Engineer: The target is an acyl carrier protein from Paludisphaera.

Target sequence: MIQSKTAANDFDGAMSAVSELIRTVSEKARTKVITPGTLLLEDLALDSLDMVRVVMLIEDRYGVSLDLDVVAEMKSVDDVARSLVQQSRSAA

Starting minibinder: MSPEEIAAAKGRLRELFKEDAEVFKPAMKAWREAKGLSKEARRQYVADYIAQLEPIHNKMQKIYDELEAAQ

Structure prediction before any mutation:
Amino acid sequence: MIQSKTAANDFDGAMSAVSELIRTVSEKARTKVITPGTLLLEDLALDSLDMVRVVMLIEDRYGVSLDLDVVAEMKSVDDVARSLVQQSRSAA
Amino acid sequence: MSPEEIAAAKGRLRELFKEDAEVFKPAMKAWREAKGLSKEARRQYVADYIAQLEPIHNKMQKIYDELEAAQ
Repeated sequence: MIQSKTAANDFDGAMSAVSELIRTVSEKARTKVITPGTLLLEDLALDSLDMVRVVMLIEDRYGVSLDLDVVAEMKSVDDVARSLVQQSRSAA
Repeated sequence: MSPEEIAAAKGRLRELFKEDAEVFKPAMKAWREAKGLSKEARRQYVADYIAQLEPIHNKMQKIYDELEAAQ
């Protein structure tokens, strides 16, 4: 049964999905405000393990494959959300 | 920490994350290769790759601790 009901085809839906997944993998991030401009490393204290877990969850939930070179260059939460939107539209 | 030292620590975090791509990219590729296995088998398939990220996690967490203490 497909359980994901969060729309990832637009930016607002992708931001909600990414924010949920970040808070699932990081206890430090759960107490922080997450906006599109929030910095992944500097503001949320996410490390490489956290980022891998977020990307794995995204790919499984939404059936997409993010560009790993792009993942290595991501700075802010909106970078993750935009990649998800782009790959969701491409995978359709 | 001075503003310069804080900026340098943040720069080290970015450098570590980029350098660690050589570790997390194989982990992600293994995750994709294991698509189709049972949930347990897939997790076991990538377990050694994920374990290789623990030293990187420790390095980055020490820098985050330094930044937190500087505030």

Analyst: Every structure and outcome here is a computed prediction, not a measurement.

Engineer: The first trial is Arg14Lys/Phe17Ile/Leu53Arg/Tyr64Leu in the binder. Arg14 pairs with target Glu42, Phe17 and Leu53 cover largely hydrophobic patches around target Leu41 and Leu49, and Tyr64 hydrogen-bonds to the target's backbone. True or false: this favors binding over the starting design.

Analyst: False; predicted binding is far worse, and no reliable complex emerges. Shrinking two aromatics and putting a charge against hydrophobic residues could both hurt, but the substitutions can't be judged separately.

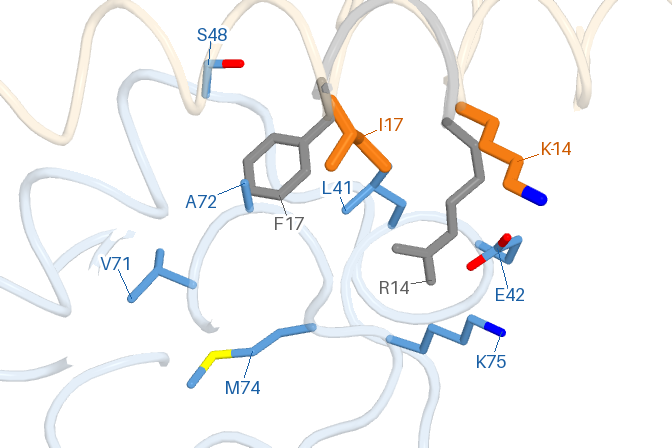
Phe17Ile and Arg14Lys near target Leu41, Glu42, Ala72 and Lys75, with old side chains gray, new ones orange and target residues blue. Throughout, dashed lines are the polar contacts of just the one model drawn; the description keeps to bonds found in a majority of the models.

Engineer: Binder Arg32, on helix 1, forms a salt bridge with target Glu59 and a hydrogen bond to the Leu66 backbone. Does Arg32Glu improve affinity?

Analyst: No, predicted affinity is much poorer, and the binder's placement becomes uncertain. The reversed charge probably turns attraction to Glu59 into repulsion, and glutamate can't donate that hydrogen bond.

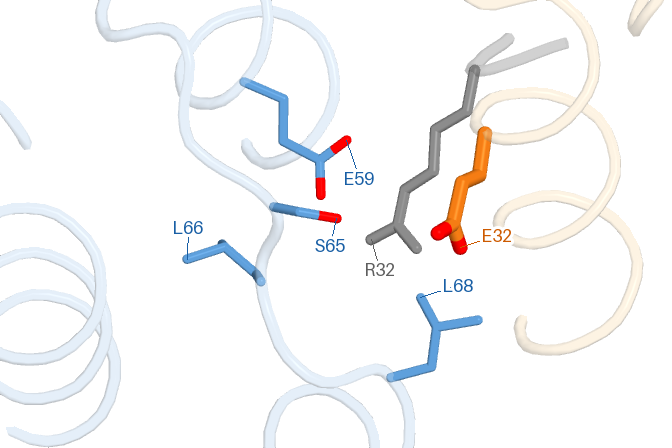
Arg32Glu with target Glu59, Ser65, Leu66 and Leu68.

Engineer: Binder Tyr64, on helix 2, hydrogen-bonds to the backbone of target Leu41 and Leu46 and rests against Ala45. Is Tyr64Phe bad news for binding?

Analyst: Neither good nor bad in the prediction, so the starting design remains the current lead. Phenylalanine loses the hydrogen bonds but lies against target Ala45, Leu46 and Asp47, suggesting that the hydroxyl is dispensable.

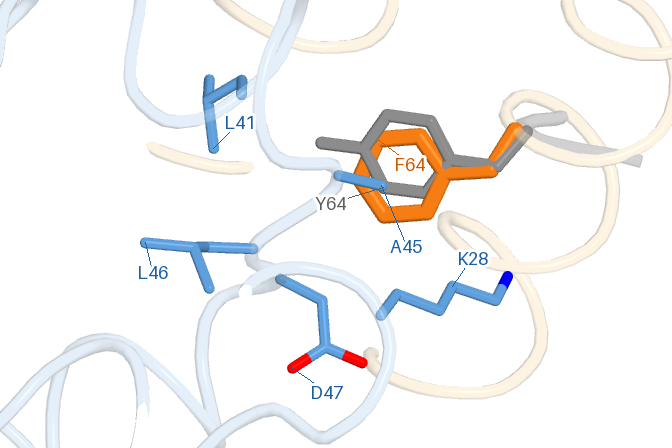
Tyr64Phe with target Leu41, Ala45, Leu46 and Asp47.

Engineer: Binder Met28, on helix 1, nestles against target Val55, Met56 and Leu68. Is Met28Arg likely to hurt the interaction?

Analyst: No, it is predicted to help, and this becomes the current lead. Arg28 lies along target Leu68 and Ala72 and forms a salt bridge with Asp69. Its long stem and charged tip plausibly suit a spot where hydrophobic and acidic residues meet. The binder also shifts: its Trp31 gains a hydrogen bond to the target's Leu66 backbone, while its Arg14 loses the salt bridge to Glu42.

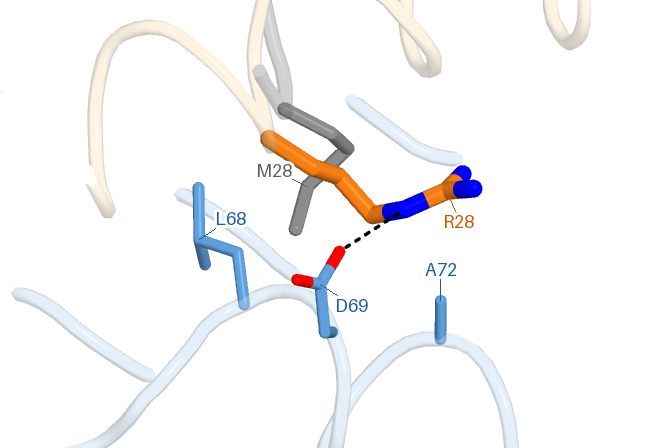
Met28Arg with target Leu68, Asp69 and Ala72.

Engineer: Binder Glu54, on helix 2, now touches target Leu49 and pairs with Arg53. Should I prioritize Glu54Asp?

Analyst: No; expected binding falls steeply, with no dependable binding mode. The charge is preserved, so the cause may be aspartate's shorter reach toward Leu49 or its weaker preference for helices.

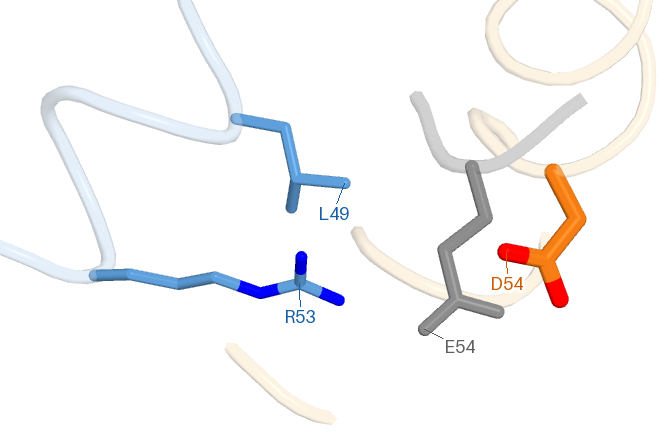
Glu54Asp with target Leu49 and Arg53.

Engineer: Binder Phe17 touches target Leu41, Phe24 covers Ser48, Val52 and Ala72, Ala27 grazes Leu68, and Arg43 pairs with Glu59 and Asp60. What's the verdict on Phe17Lys/Phe24Gln/Ala27Lys/Arg43Phe?

Analyst: Strongly unfavorable in the prediction, which finds no convincing complex. The set puts polar groups on hydrophobic patches and removes a positive charge from an acidic one. Any of those mismatches could be responsible.

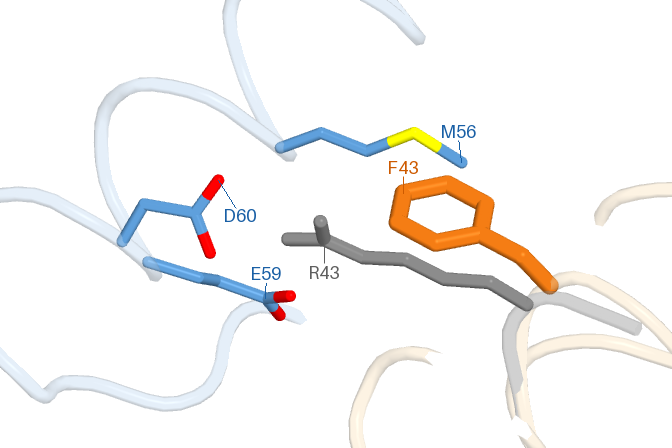
Arg43Phe with target Met56, Glu59 and Asp60.

Engineer: Binder Phe24 and Ile50 both meet target Val52, Leu53 touches Ser48 and Leu49, and Glu68 pairs with Lys28. True or false: Phe24Trp/Ile50Val/Leu53Arg/Glu68Asp favors binding over the current lead.

Analyst: False; modelled binding is much weaker, and the docking is unresolved. Tryptophan may crowd the interface, or arginine may sit poorly against target Leu49. Leu53Arg has now appeared in two losing sets, though never alone.

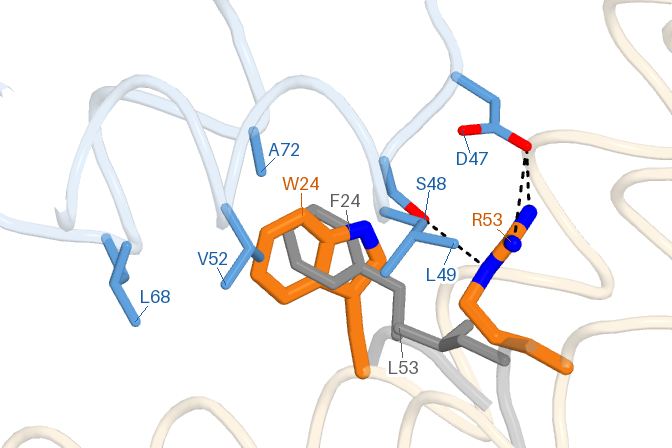
Phe24Trp and Leu53Arg with target Ser48, Leu49, Val52 and Ala72.

Engineer: Binder Trp31, on helix 1, contacts target Met56, Asp67 and Leu68 and hydrogen-bonds to the Leu66 backbone. Does Trp31Leu give better affinity?

Analyst: No, far poorer computed affinity. Leucine reaches only Leu68, and binder Arg43 loses its bonds to target Glu59 and the Met56 backbone. The broad indole ring and its NH donor appear to hold this region together.

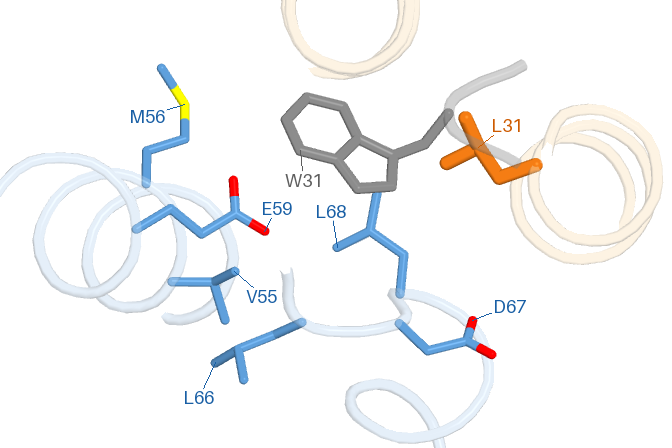
Trp31Leu with target Met56, Leu66, Asp67 and Leu68.

Engineer: Binder Asp20, on helix 1, hydrogen-bonds to both the side chain and backbone of target Ser48, close to the like-charged Asp47. Is Asp20Glu bad news?

Analyst: Yes, very bad news for predicted binding. Glutamate keeps the backbone bond, loses the one to the serine side chain and presses against Asp47. The extra methylene probably spoils a precise fit while leaving the repulsion in place.

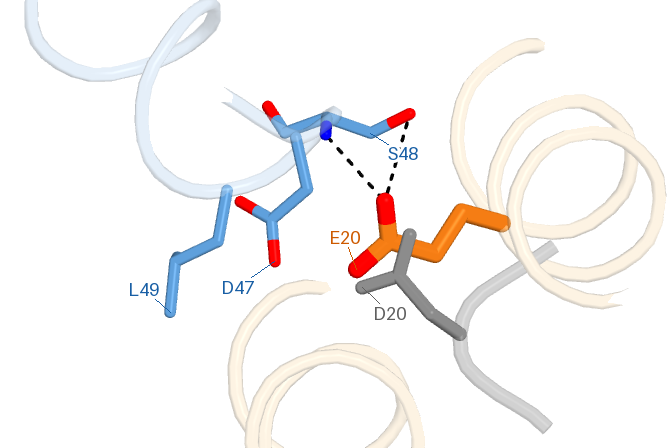
Asp20Glu with target Asp47, Ser48 and Leu49.

Engineer: Binder Ile50, on helix 2, leans on target Val52. Is Ile50Thr likely to hurt?

Analyst: Yes, it is predicted to hurt badly, leaving no trustworthy arrangement of the two proteins. Threonine is also branched, but it likely brings a hydroxyl into a hydrophobic contact with no partner for it.

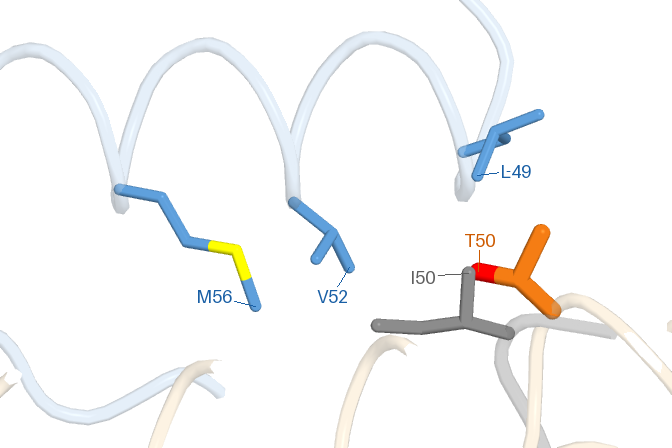
Ile50Thr with target Leu49, Val52 and Met56.

Engineer: Binder Gln61, on helix 2, only brushes target Lys28. Should I prioritize Gln61Met?

Analyst: Yes; predicted binding rises sharply, and this becomes the current lead. Met61 settles against Lys28, while binder Trp31 loses contact with target Met56. A flexible nonpolar side chain may suit lysine's hydrocarbon stem, although that one contact hardly explains so large a gain.

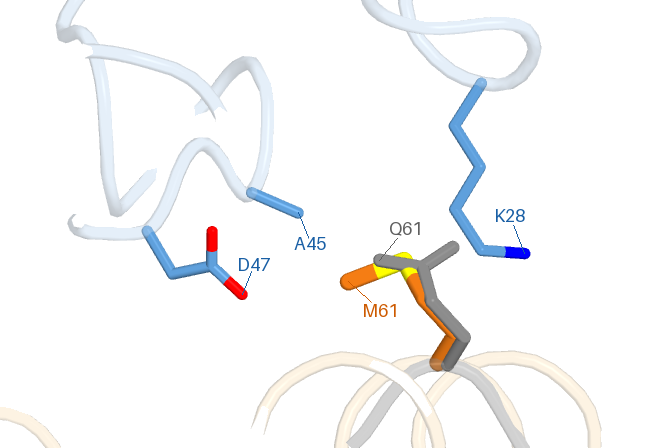
Gln61Met with target Lys28, Ala45 and Asp47.

Engineer: Binder Arg28 lies along target Leu68 and Ala72 and pairs with Asp69. What's the verdict on Arg28Ile?

Analyst: Unfavorable, with much weaker modelled binding. Isoleucine touches target Val55 and Leu68, but the salt bridge is gone. The binder shifts, restoring its Arg14 pairing with target Glu42 while its Phe24 loses Ser48 and Leu68. Arginine has now beaten both methionine and isoleucine here, suggesting that reaching Asp69 matters more than hydrophobicity alone.

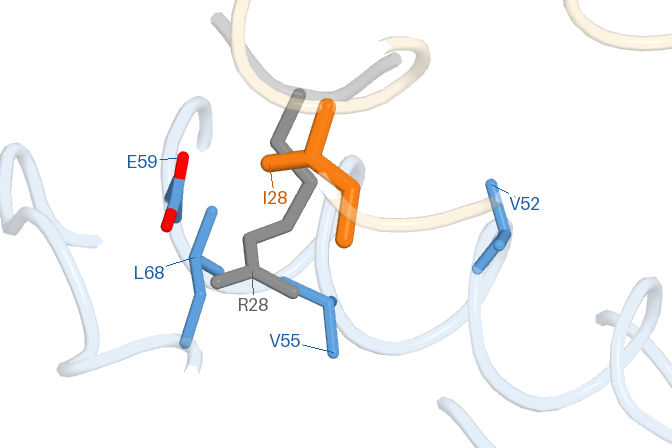
Arg28Ile with target Val52, Val55, Glu59 and Leu68.

Engineer: Binder Phe17 touches target Leu41, Ala34 makes no lasting contact, Ile50 meets Val52 and Met56, and Met60 rests on Asp47. True or false: Phe17His/Ala34Gly/Ile50Val/Met60Lys favors binding.

Analyst: True, as predicted, and all four carry forward into the current lead. His17 stays on target Leu41, Val50 keeps only Val52, and Gly34 remains out of contact. Lys60 sits against target Asp47, where a positive charge could help, although no salt bridge appears. Binder Glu54 also loses its pairing with target Arg53. No single substitution can be credited.

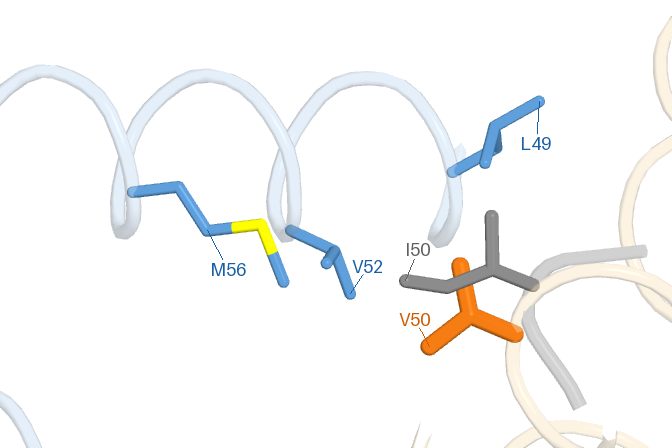
Ile50Val with target Leu49, Val52 and Met56.

Engineer: On the binder's helix 2, Glu54 touches target Leu49, Lys60 touches Asp47, Tyr64 covers Lys28 and Ala45, and Glu68 pairs with Lys28. Does Glu54Ser/Lys60Pro/Tyr64Leu/Glu68Met improve affinity?

Analyst: No, predicted affinity is far poorer, with no settled binding position. Proline within a helix is a natural suspect because it breaks backbone hydrogen bonding, but the lost ring and smaller serine could contribute too.

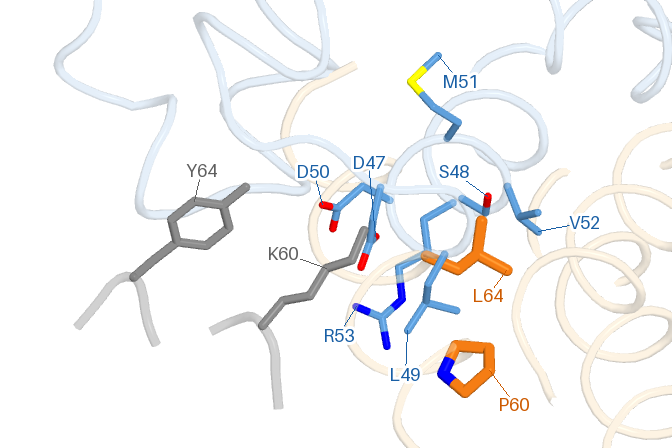
Tyr64Leu and Lys60Pro with target Asp47, Ser48 and Leu49.

Engineer: Binder Arg32, Lys39 and Asp65 form salt bridges with target Asp69, Asp60 and Lys28, respectively, and His57 hydrogen-bonds to Asp47 and touches Leu49. Is Arg32Ile/Lys39Arg/His57Asn/Asp65Ser bad news?

Analyst: Yes, computed binding drops severely, and the interface can't be placed reliably. Removing two charged partners along with the histidine ring probably costs too much, though their shares are unknown.

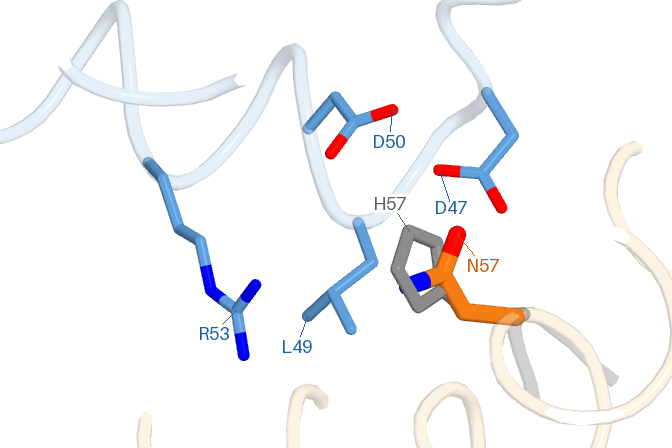
His57Asn with target Asp47, Leu49, Asp50 and Arg53.

Engineer: Binder Glu54 still rests on target Leu49. Is Glu54Met likely to hurt?

Analyst: No, the predicted interaction stays about the same, and the current lead stands. Methionine keeps the Leu49 contact. Given the earlier result with aspartate, length or helix preference seems more important here than charge.

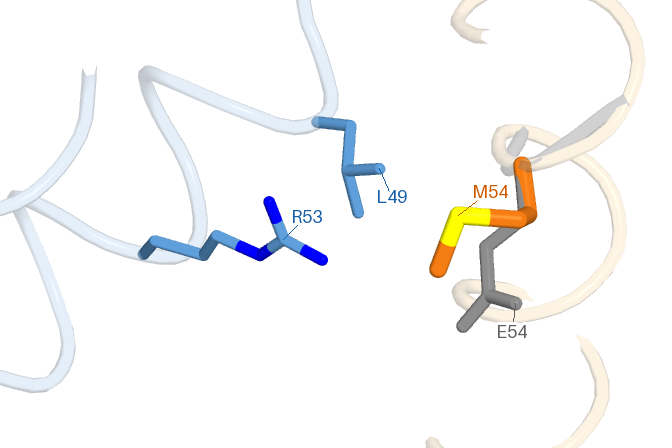
Glu54Met with target Leu49 and Arg53.

Engineer: Binder Glu68, near the end of helix 2, forms a salt bridge with target Lys28. Should I prioritize Glu68Tyr?

Analyst: No particular reason; expected binding is essentially unchanged, so it isn't kept. Tyrosine makes no persistent target contact. The lost salt bridge may be redundant, since binder Asp65 also pairs with Lys28.

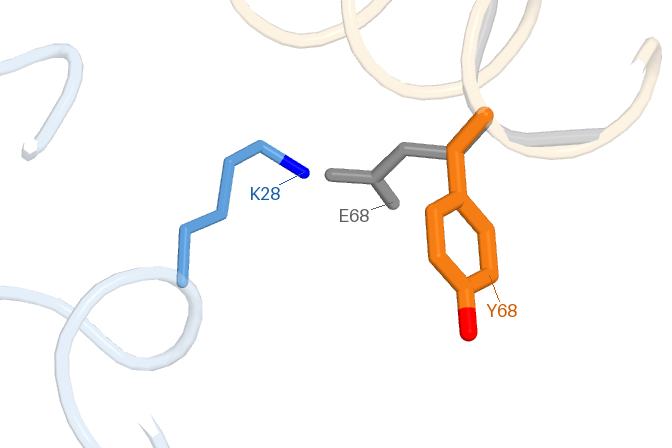
Glu68Tyr with target Lys28.

Engineer: Which design is best overall?

Analyst: The one carrying Phe17His/Met28Arg/Ala34Gly/Ile50Val/Met60Lys/Gln61Met. It is predicted to bind far better than the starting design, with a confidently modelled interface.

Its sequence: MSPEEIAAAKGRLRELHKEDAEVFKPARKAWREGKGLSKEARRQYVADYVAQLEPIHNKKMKIYDELEAAQ

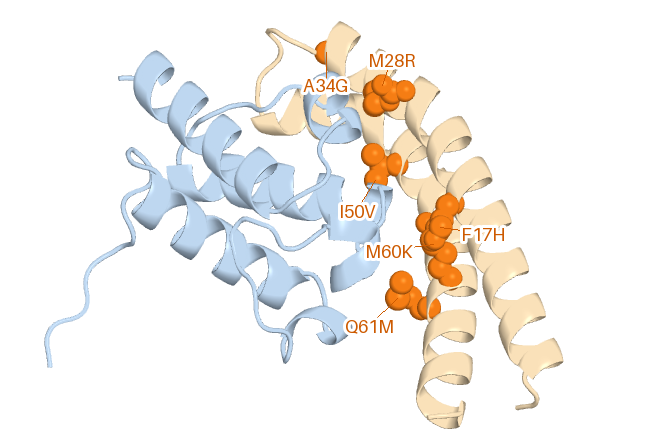
The whole final complex, with the target pale blue, the binder pale orange and side chains that differ from the start as orange spheres.

Engineer: What does this target want from a binder?

Analyst: The predictions favor close nonpolar packing bordered by positive charges facing the target's acidic residues. On the binder's helix 1, they favor Arg28 reaching target Asp69, Trp31 against Leu68 and the Leu66 backbone, and the short Asp20 bonding to Ser48. Binder Arg32 also pairs with Asp69, and Phe24 covers Val52 and Ala72.

On helix 2, they favor Met61 against target Lys28, a nonpolar residue at position 50 against Val52, and a long side chain at 54 against Leu49. Binder Lys39 and Arg43 meet the target's Glu59 and Asp60 patch, while Leu53 and His57 flank Leu49, though none of these was changed alone. The Tyr64 hydroxyl and the Glu68 charge appear optional.

The predictions argue against an acid at binder position 32, isoleucine at 28, a smaller aliphatic residue at 31 and a hydroxyl at 50. They also disfavor lengthening Asp20 or shortening Glu54, even when the charge is preserved.